Q: What surface does the binder cover? The target is a secretion system C-terminal sorting domain-containing protein from Bernardetia, and the binder is a nanobody.

Target: MNISKLIFALIFTLGFTFNSFATNVNTIKDVNEFTTTFSTKINNQATANIQNNQGTVIVTLTNEQGNILQERTITSENIKYTISLESLPKGTYFLQVRGEEKSSYETYYVN

Starting nanobody: QVQLQESGGGLVQAGGSLRLSCAASGNVRSIPWMGWYRQAPGKEREFVAAILTSSLISYADSVKGRFTISRDNAKNTVYLQMNSLKPEDTAVYYCASDFQRYWGQGTQVTVSS

In silico complex, binder last:
């Protein structure tokens, strides 16, 4: 008589404690936390140093009118990506590294 | 995805002024470059102006001294102030962002003589 009531209470208690576990998982998002540092212009070269890349980033060289001159997809975790500026006309150029949720850029002047 | 909406076009007399706006929406937090292009009937689309920062601005030679580009980063909006308008400025004006990756639908500017 009292044993079956005790078993019922234990089952309800155990079921109650399992329900609170699942709510902590729903707030985690996968974000590619890559970092980029850019060189100064040395020997008419521009360098993007990409670190901790966990996905796909795109490196793009443009002129100041927004024309895409070069573009490269990077999947390497760590890479120094170097572009020669030597044959470009005088002007202002942008080197952009773009991920899904962020981008960064650096400006280079060709004299 | 980024969506761009131009506004402020219309009909104006030669010598008049218009101010175009381009509002960007969607995934906009890392857009560094915005620009304006135009296309007149029977012509190819041509560059007008672009802005990366307040000190990194470029203009086509045909508009220098008459047009001014500016940006309000808090509103993700770029502006084109067009002064001393000429009939030759008649075109559909397009906004572009993230270099030339995203384009608006355009706004008509008509300058009558």
């Amino acid at each position: 008589m009292n044993i079956s009531k005790l078993i019922f209470a234990l089952i309800f208690t155990l079921g109650f404690t399992f329900n609170s576990f699942a709510t902590n998982v729903n707030t985690i998002k996968d974000v590619n936390e890559f970092t980029t540092t850019f060189s100064t212009k040395i020997n008419n070269q521009a360098t993007a140093n990409i670190q901790n890349n966990q996905g796909t980033v795109i490196v793009t060289l443009t002129n100041e009118q927004g024309n895409i001159l070069q573009e490269r997809t990077i999947t390497s975790e760590n890479i120094k990506y170097t572009i020669s500026l030597e044959s470009l006309p005088k002007g202002t150029y942008f080197l952009q590294v773009r991920g899904e949720e962020k981008s960064s850029y650096e400006t280079y002047y060709v004299n | 995805q980024v969506q761009l909406q131009e506004s402020g076009g219309g009909l104006v007399q030669a010598g008049g002024s218009l101010r175009l706006s381009c509002a960007a929406s969607g995934n906009v937090r890392s857009i560094p470059w915005m620009g304006w292009y135009r296309q007149a009937p029977g012509k190819e689309r041509e560059f007008v102006a672009a802005i990366l920062t307040s000190s990194l601005i470029s203009y086509a030679d045909s508009v220098k001294g008459r047009f001014t580009i500016s940006r309000d980063n808090a509103k993700n909006t770029v502006y084109l102030q067009m002064n001393s308008l000429k009939p030759e400025d008649t075109a559909v004006y397009y906004c572009a962002s993230d270099f030339q990756r995203y384009w608006g639908q355009g706004t008509q500017v008509t300058v009558s003589s």

A: It covers a face of strands bearing the target's Phe94, Gln96 and Tyr105, and the neighbouring loop from Glu64 to Asn67. Numbering is sequential along each chain, with no antibody scheme. Every structure and outcome here is computed, and none is measured.

Q: The first round is R29F, in the binder's CDR1, where Arg29 has no steady target contact. Is it better, worse or equivalent?

A: Equivalent, by prediction. Phe29 finds no steady partner either, so the starting design remains the current lead.

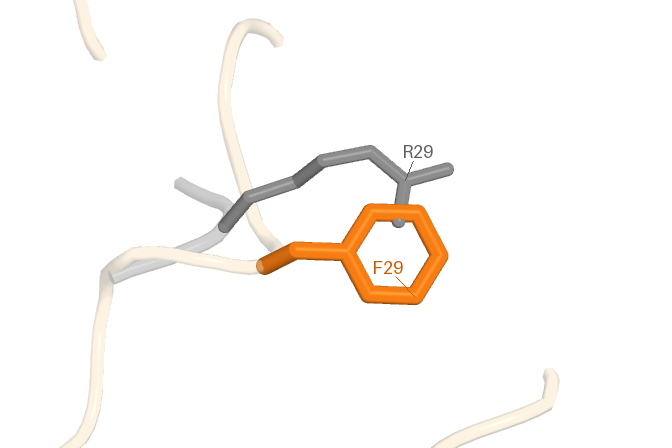
R29F, with no target residue near enough to draw; close-ups show old side chains gray, new ones orange and target residues blue. In every panel, a dashed line is a polar contact in that particular model; only those that persist from model to model count as bonds in the text.

Q: Rank F99L/R101L, in CDR3, against the current lead. Phe99 rests on the target's Thr62, Gly66, Phe94 and Gln96. Arg101 hydrogen-bonds to its Thr60, forms a salt bridge with Glu71, and lies against Ile68 and the like-charged Arg98.

A: The lead is predicted to bind far more strongly. The variant has no reliable placement. Losing either the broad ring or the polar links could be responsible.

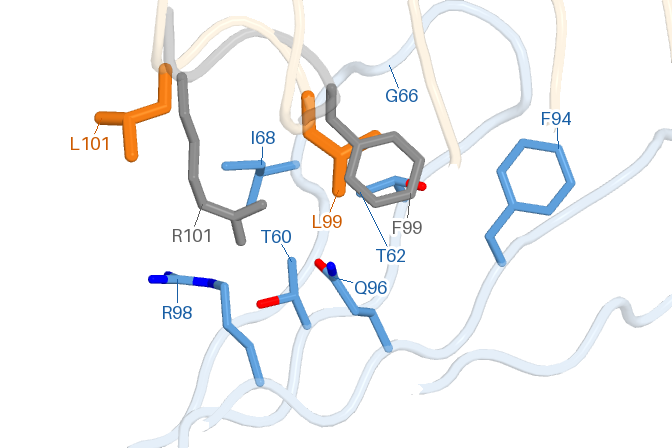
F99L/R101L laid onto the earlier pose, near target Thr60, Phe94 and Arg98.

Q: Would R29G/Q100G bind less well? Arg29 is free, while CDR3's Gln100 lies on target Gly66 and hydrogen-bonds to Asn67 and the Gln65 backbone.

A: Yes, far less well in the prediction, with no trustworthy pose. Glycine removes the side chain holding that target loop, and may also loosen both binder loops.

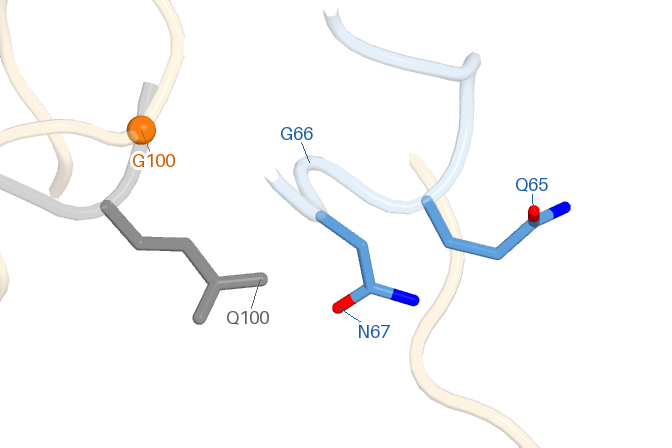
Q100G beside target Gln65, Gly66 and Asn67.

Q: Would ordering T53S/S58P give me a better binder? In CDR2, Thr53 grazes target Tyr105 and Ser58 sits against Glu64.

A: No, it is expected to be equivalent. Pro58 still meets Glu64, Ser53 has no steady contact, and the binder's Gln100 loses its Gln65 backbone bond. Neither original side chain seems essential.

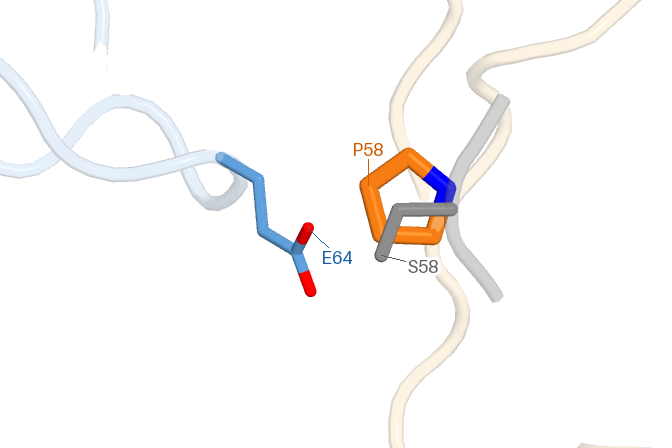
S58P beside target Glu64.

Q: Evaluate R29S/Q100R, which replaces the unengaged Arg29 and the Gln100 bonded to the target loop.

A: A worse binder, by prediction. Ser29 is unengaged too. Arg100 keeps target Gly66 and Asn67 but misses the Gln65 backbone, and the binder's Arg101 loses Thr60 and Glu71. Adjacent arginines may disturb each other.

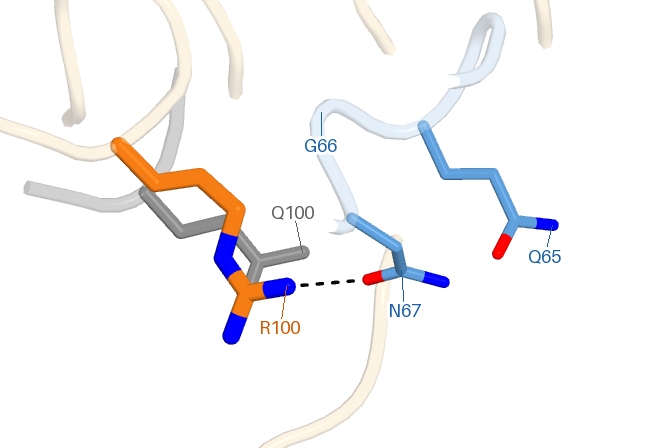
Q100R near target Gln65, Gly66 and Asn67.

Q: How does S30R/Q100R rank? Alongside that same Gln100 replacement, it changes CDR1's Ser30, which touches target Lys102 and Ser103 and bonds to the latter through its backbone.

A: The lead is predicted to be stronger. Arg30 makes no steady contact, perhaps disfavoured by the positive Lys102, and the binder's Arg101 again loses both polar links.

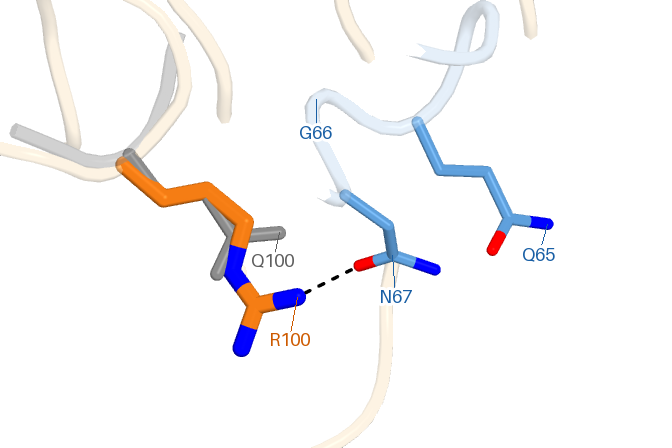
Q100R with target Gln65, Gly66 and Asn67.

Q: Would P32T/Q100R bind less well? Gln100 holds the target loop, and CDR1's Pro32 lies against target Tyr105.

A: Yes, less well, as modelled. Thr32 only brushes Tyr105, and the binder's Arg101 loses Thr60 once more. Arg100 is the shared suspect in these variants, though it never appears alone.

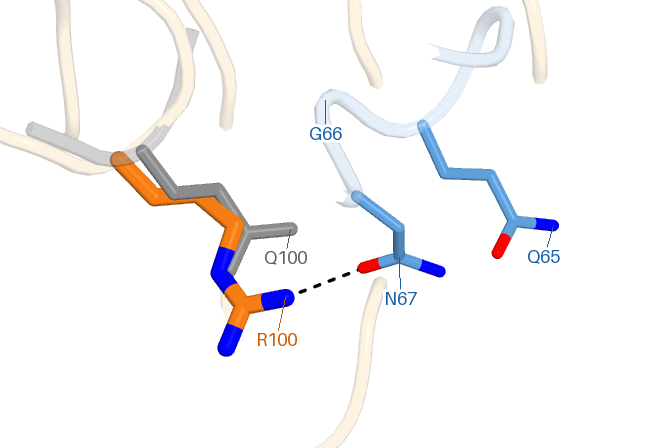
Q100R next to target Gln65, Gly66 and Asn67.

Q: Would S58I/F99L be a better binder to order? Ser58 touches target Glu64, and Phe99 sits between the target's loop and strands.

A: No, it is predicted to be far worse, with no dependable pose. Both Leu99 variants fare this way, suggesting that leucine cannot substitute for the flat ring, although Ile58 may contribute.

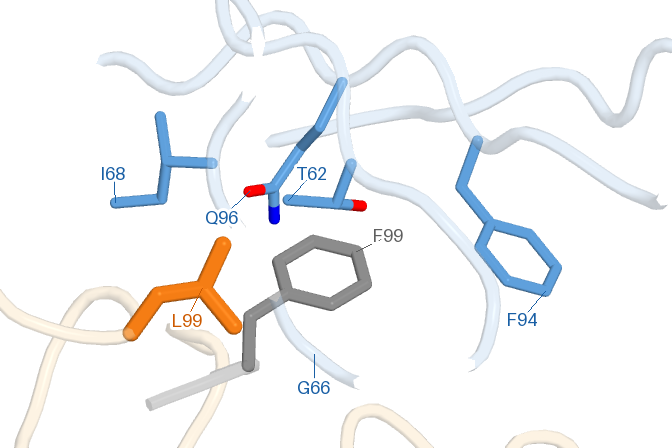
F99L among target Thr62, Gly66, Phe94 and Gln96.

Q: Evaluate L52V/R101Q. CDR2's Leu52 contacts target Phe94 and Tyr105, and Arg101 reaches Thr60, Ile68, Glu71 and Arg98.

A: Predicted binding is worse, and the pose shifts. Val52 keeps only Phe94. Gln101 hydrogen-bonds to target Arg98, but relieving that charge repulsion apparently does not offset the lost contacts.

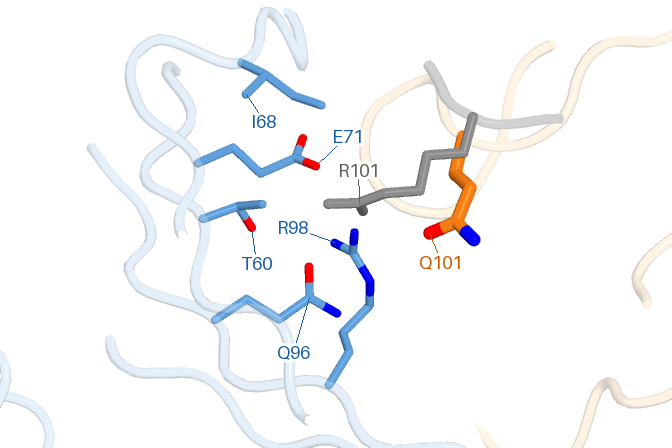
R101Q near target Thr60, Glu71 and Arg98.

Q: Which is stronger, V28I or the current lead? CDR1's Val28 has no lasting target contact.

A: Neither; their predictions look equivalent. Ile28 also stays clear, so its extra carbon presumably has nothing to cover.

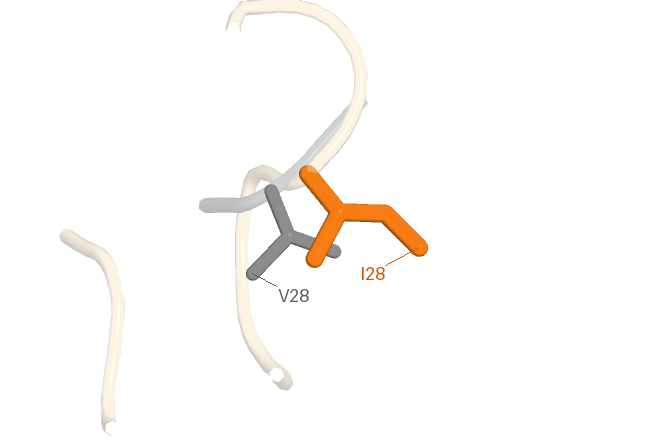
V28I, with no target residue close enough to draw.

Q: Would L52F bind less well? Leu52 lies on the target's Phe94 and Tyr105.

A: No, it is predicted to bind better, and becomes the current lead. Phe52 keeps both aromatic neighbours and adds target Thr107, probably because its ring covers more of the strand surface.

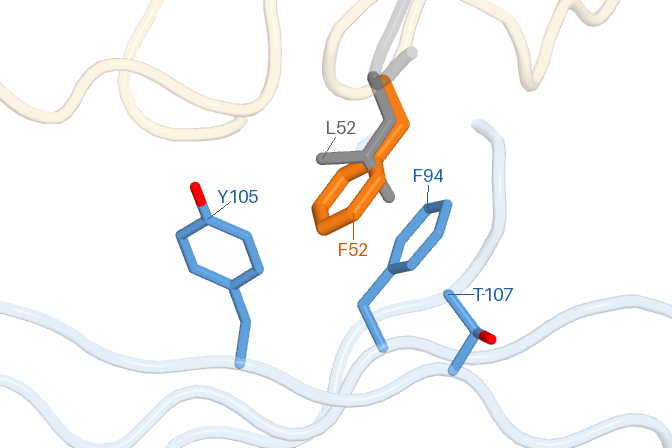
L52F against target Phe94, Tyr105 and Thr107.

Q: Would ordering P32D/F52T improve on that? Pro32 touches target Tyr105, and Phe52 spans Phe94, Tyr105 and Thr107.

A: Yes, better binding is predicted, and this is now the lead. Asp32 lies against Tyr105 and hydrogen-bonds to it, while Thr52 scarcely reaches it. The binder's Leu56 moves onto Phe94, though hydrogen bonds to target Thr60, Glu64 and Gln65 disappear. A carboxylate suits a tyrosine hydroxyl, but neither replacement can be credited alone.

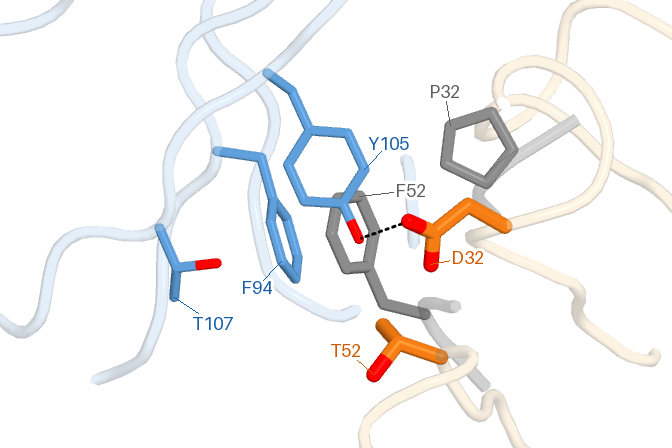
P32D/F52T near target Phe94, Tyr105 and Thr107.

Q: Evaluate D32E/S58Y. Asp32 bonds to target Tyr105, and Ser58 meets Glu64.

A: Far worse, by prediction. Glu32 touches Ser104 and Tyr105 without the hydrogen bond, and Tyr58 spreads over Glu64, Thr92 and Phe94. The binder's Leu56 loses Phe94 and its Phe99 loses a contact with Tyr105, although Arg101 regains its polar links. The longer acid may fit poorly, or the new ring may crowd its neighbours.

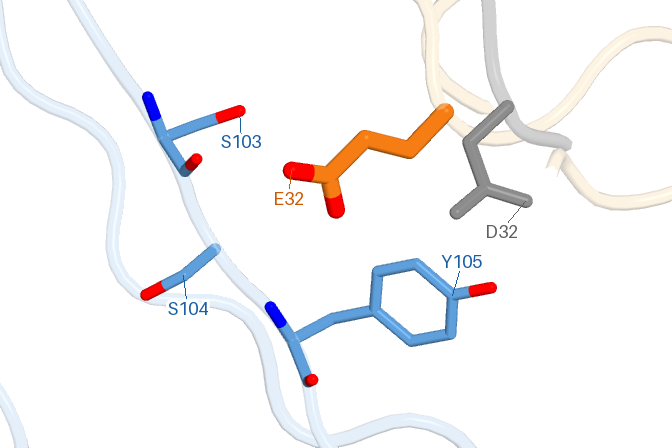
D32E beside target Ser103, Ser104 and Tyr105.

Q: Rank R29F/Q100N against the lead. Arg29 now touches target Ser103, while Gln100 rests on Gly66 and bonds to its backbone and to Asn67.

A: The variant is predicted to be stronger and takes the lead. Phe29 lies on Lys102 and Ser103, and Asn100 bonds to the backbones of both Gln65 and Gly66. The binder's Tyr37 picks up Asn67, and its Leu56 reaches Tyr109. The shorter amide may fit the loop better, but Phe29, neutral earlier, now makes contacts and could share the credit.

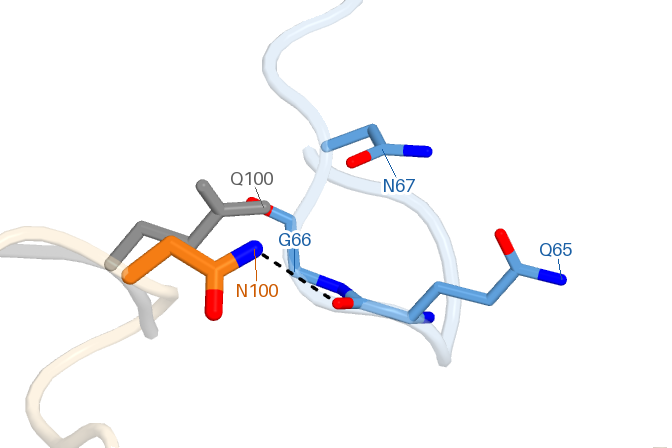
Q100N beside target Gln65, Gly66 and Asn67.

Q: Would F99M bind less well? Phe99 now contacts target Thr62, Gly66, Phe94, Gln96 and Tyr105.

A: Yes, far less well in the prediction, with no convincing placement. Methionine is hydrophobic but flexible, so this single replacement suggests that the ring's shape matters.

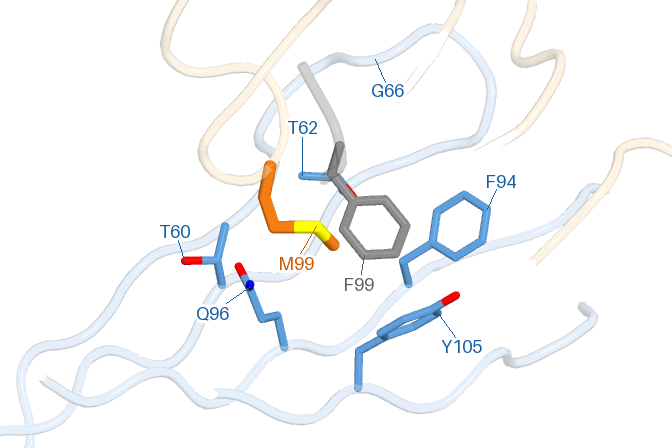
F99M among target Thr62, Phe94, Gln96 and Tyr105.

Q: Would ordering F99Y, which adds a hydroxyl to that same ring, give me a better binder?

A: No, it is expected to be far worse. Tyr99 keeps the other contacts but loses target Tyr105, and the binder's Asp32 loses its bond there too. Despite new hydrogen bonds elsewhere, the hydroxyl seems poorly accommodated.

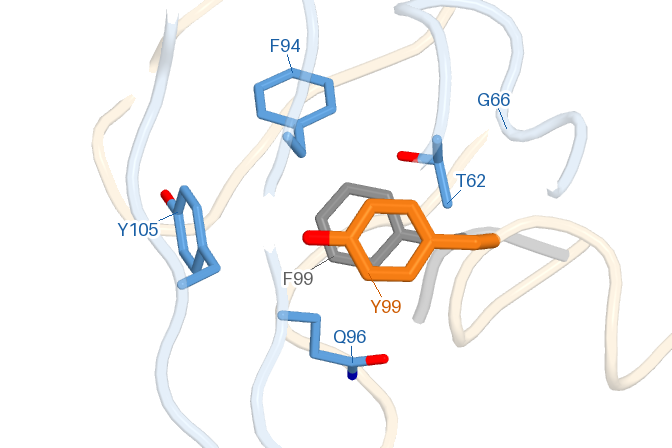
F99Y among target Thr62, Phe94, Gln96 and Tyr105.

Q: Evaluate S58A, where Ser58 sits against target Glu64.

A: Equivalent, by prediction, so the lead stays. Ala58 makes the same contact, suggesting that the hydroxyl adds little.

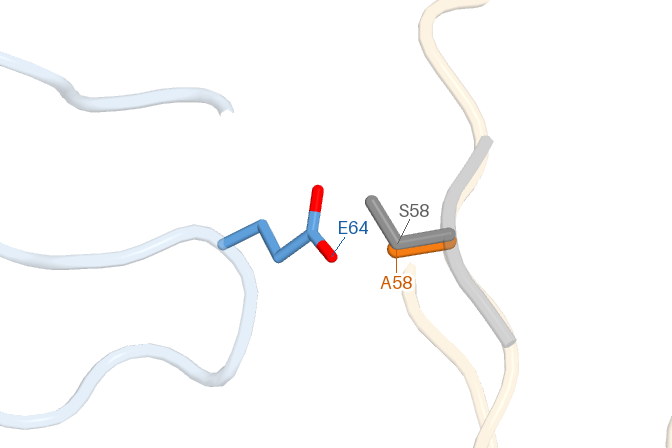
S58A beside target Glu64.

Q: Which design is best overall?

A: The one carrying R29F/P32D/L52T/Q100N, predicted to bind far better than the start, with a confidently modelled interface.

Final nanobody: QVQLQESGGGLVQAGGSLRLSCAASGNVFSIDWMGWYRQAPGKEREFVAAITTSSLISYADSVKGRFTISRDNAKNTVYLQMNSLKPEDTAVYYCASDFNRYWGQGTQVTVSS

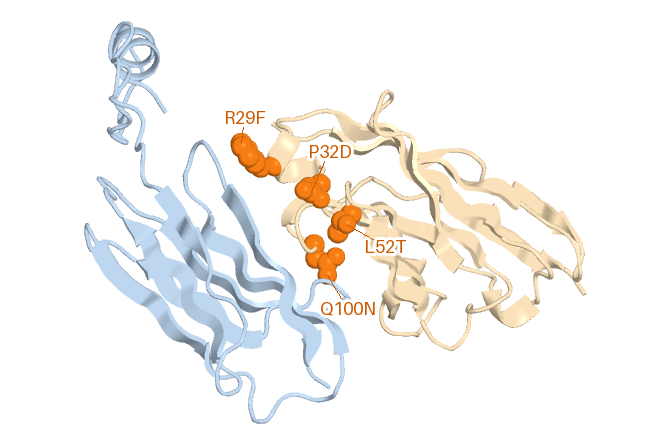
The final complex, with the target pale blue, the binder pale orange and side chains that differ from the start as orange spheres.

Q: What does this target want from a binder?

A: The predictions favor phenylalanine at binder position 99, between the target's loop and strands. Around it they favor Asp32 bonding to target Tyr105, Asn100 bonding to the loop backbone, and Phe29 against Lys102 and Ser103, though these arrive in pairs. The binder's Trp33, Tyr37 and Phe47 also hold the loop, and Leu56 covers target Thr92 and Tyr109, but none is varied.

Binder position 52 seems to depend on context: phenylalanine helps with Pro32, while threonine serves with Asp32. Position 58 accepts serine, alanine or proline. The predictions argue against methionine or tyrosine at 99 and, on evidence from paired replacements only, against leucine at 99, glycine or arginine at 100, leucine or glutamine at 101, and Glu32 with Tyr58.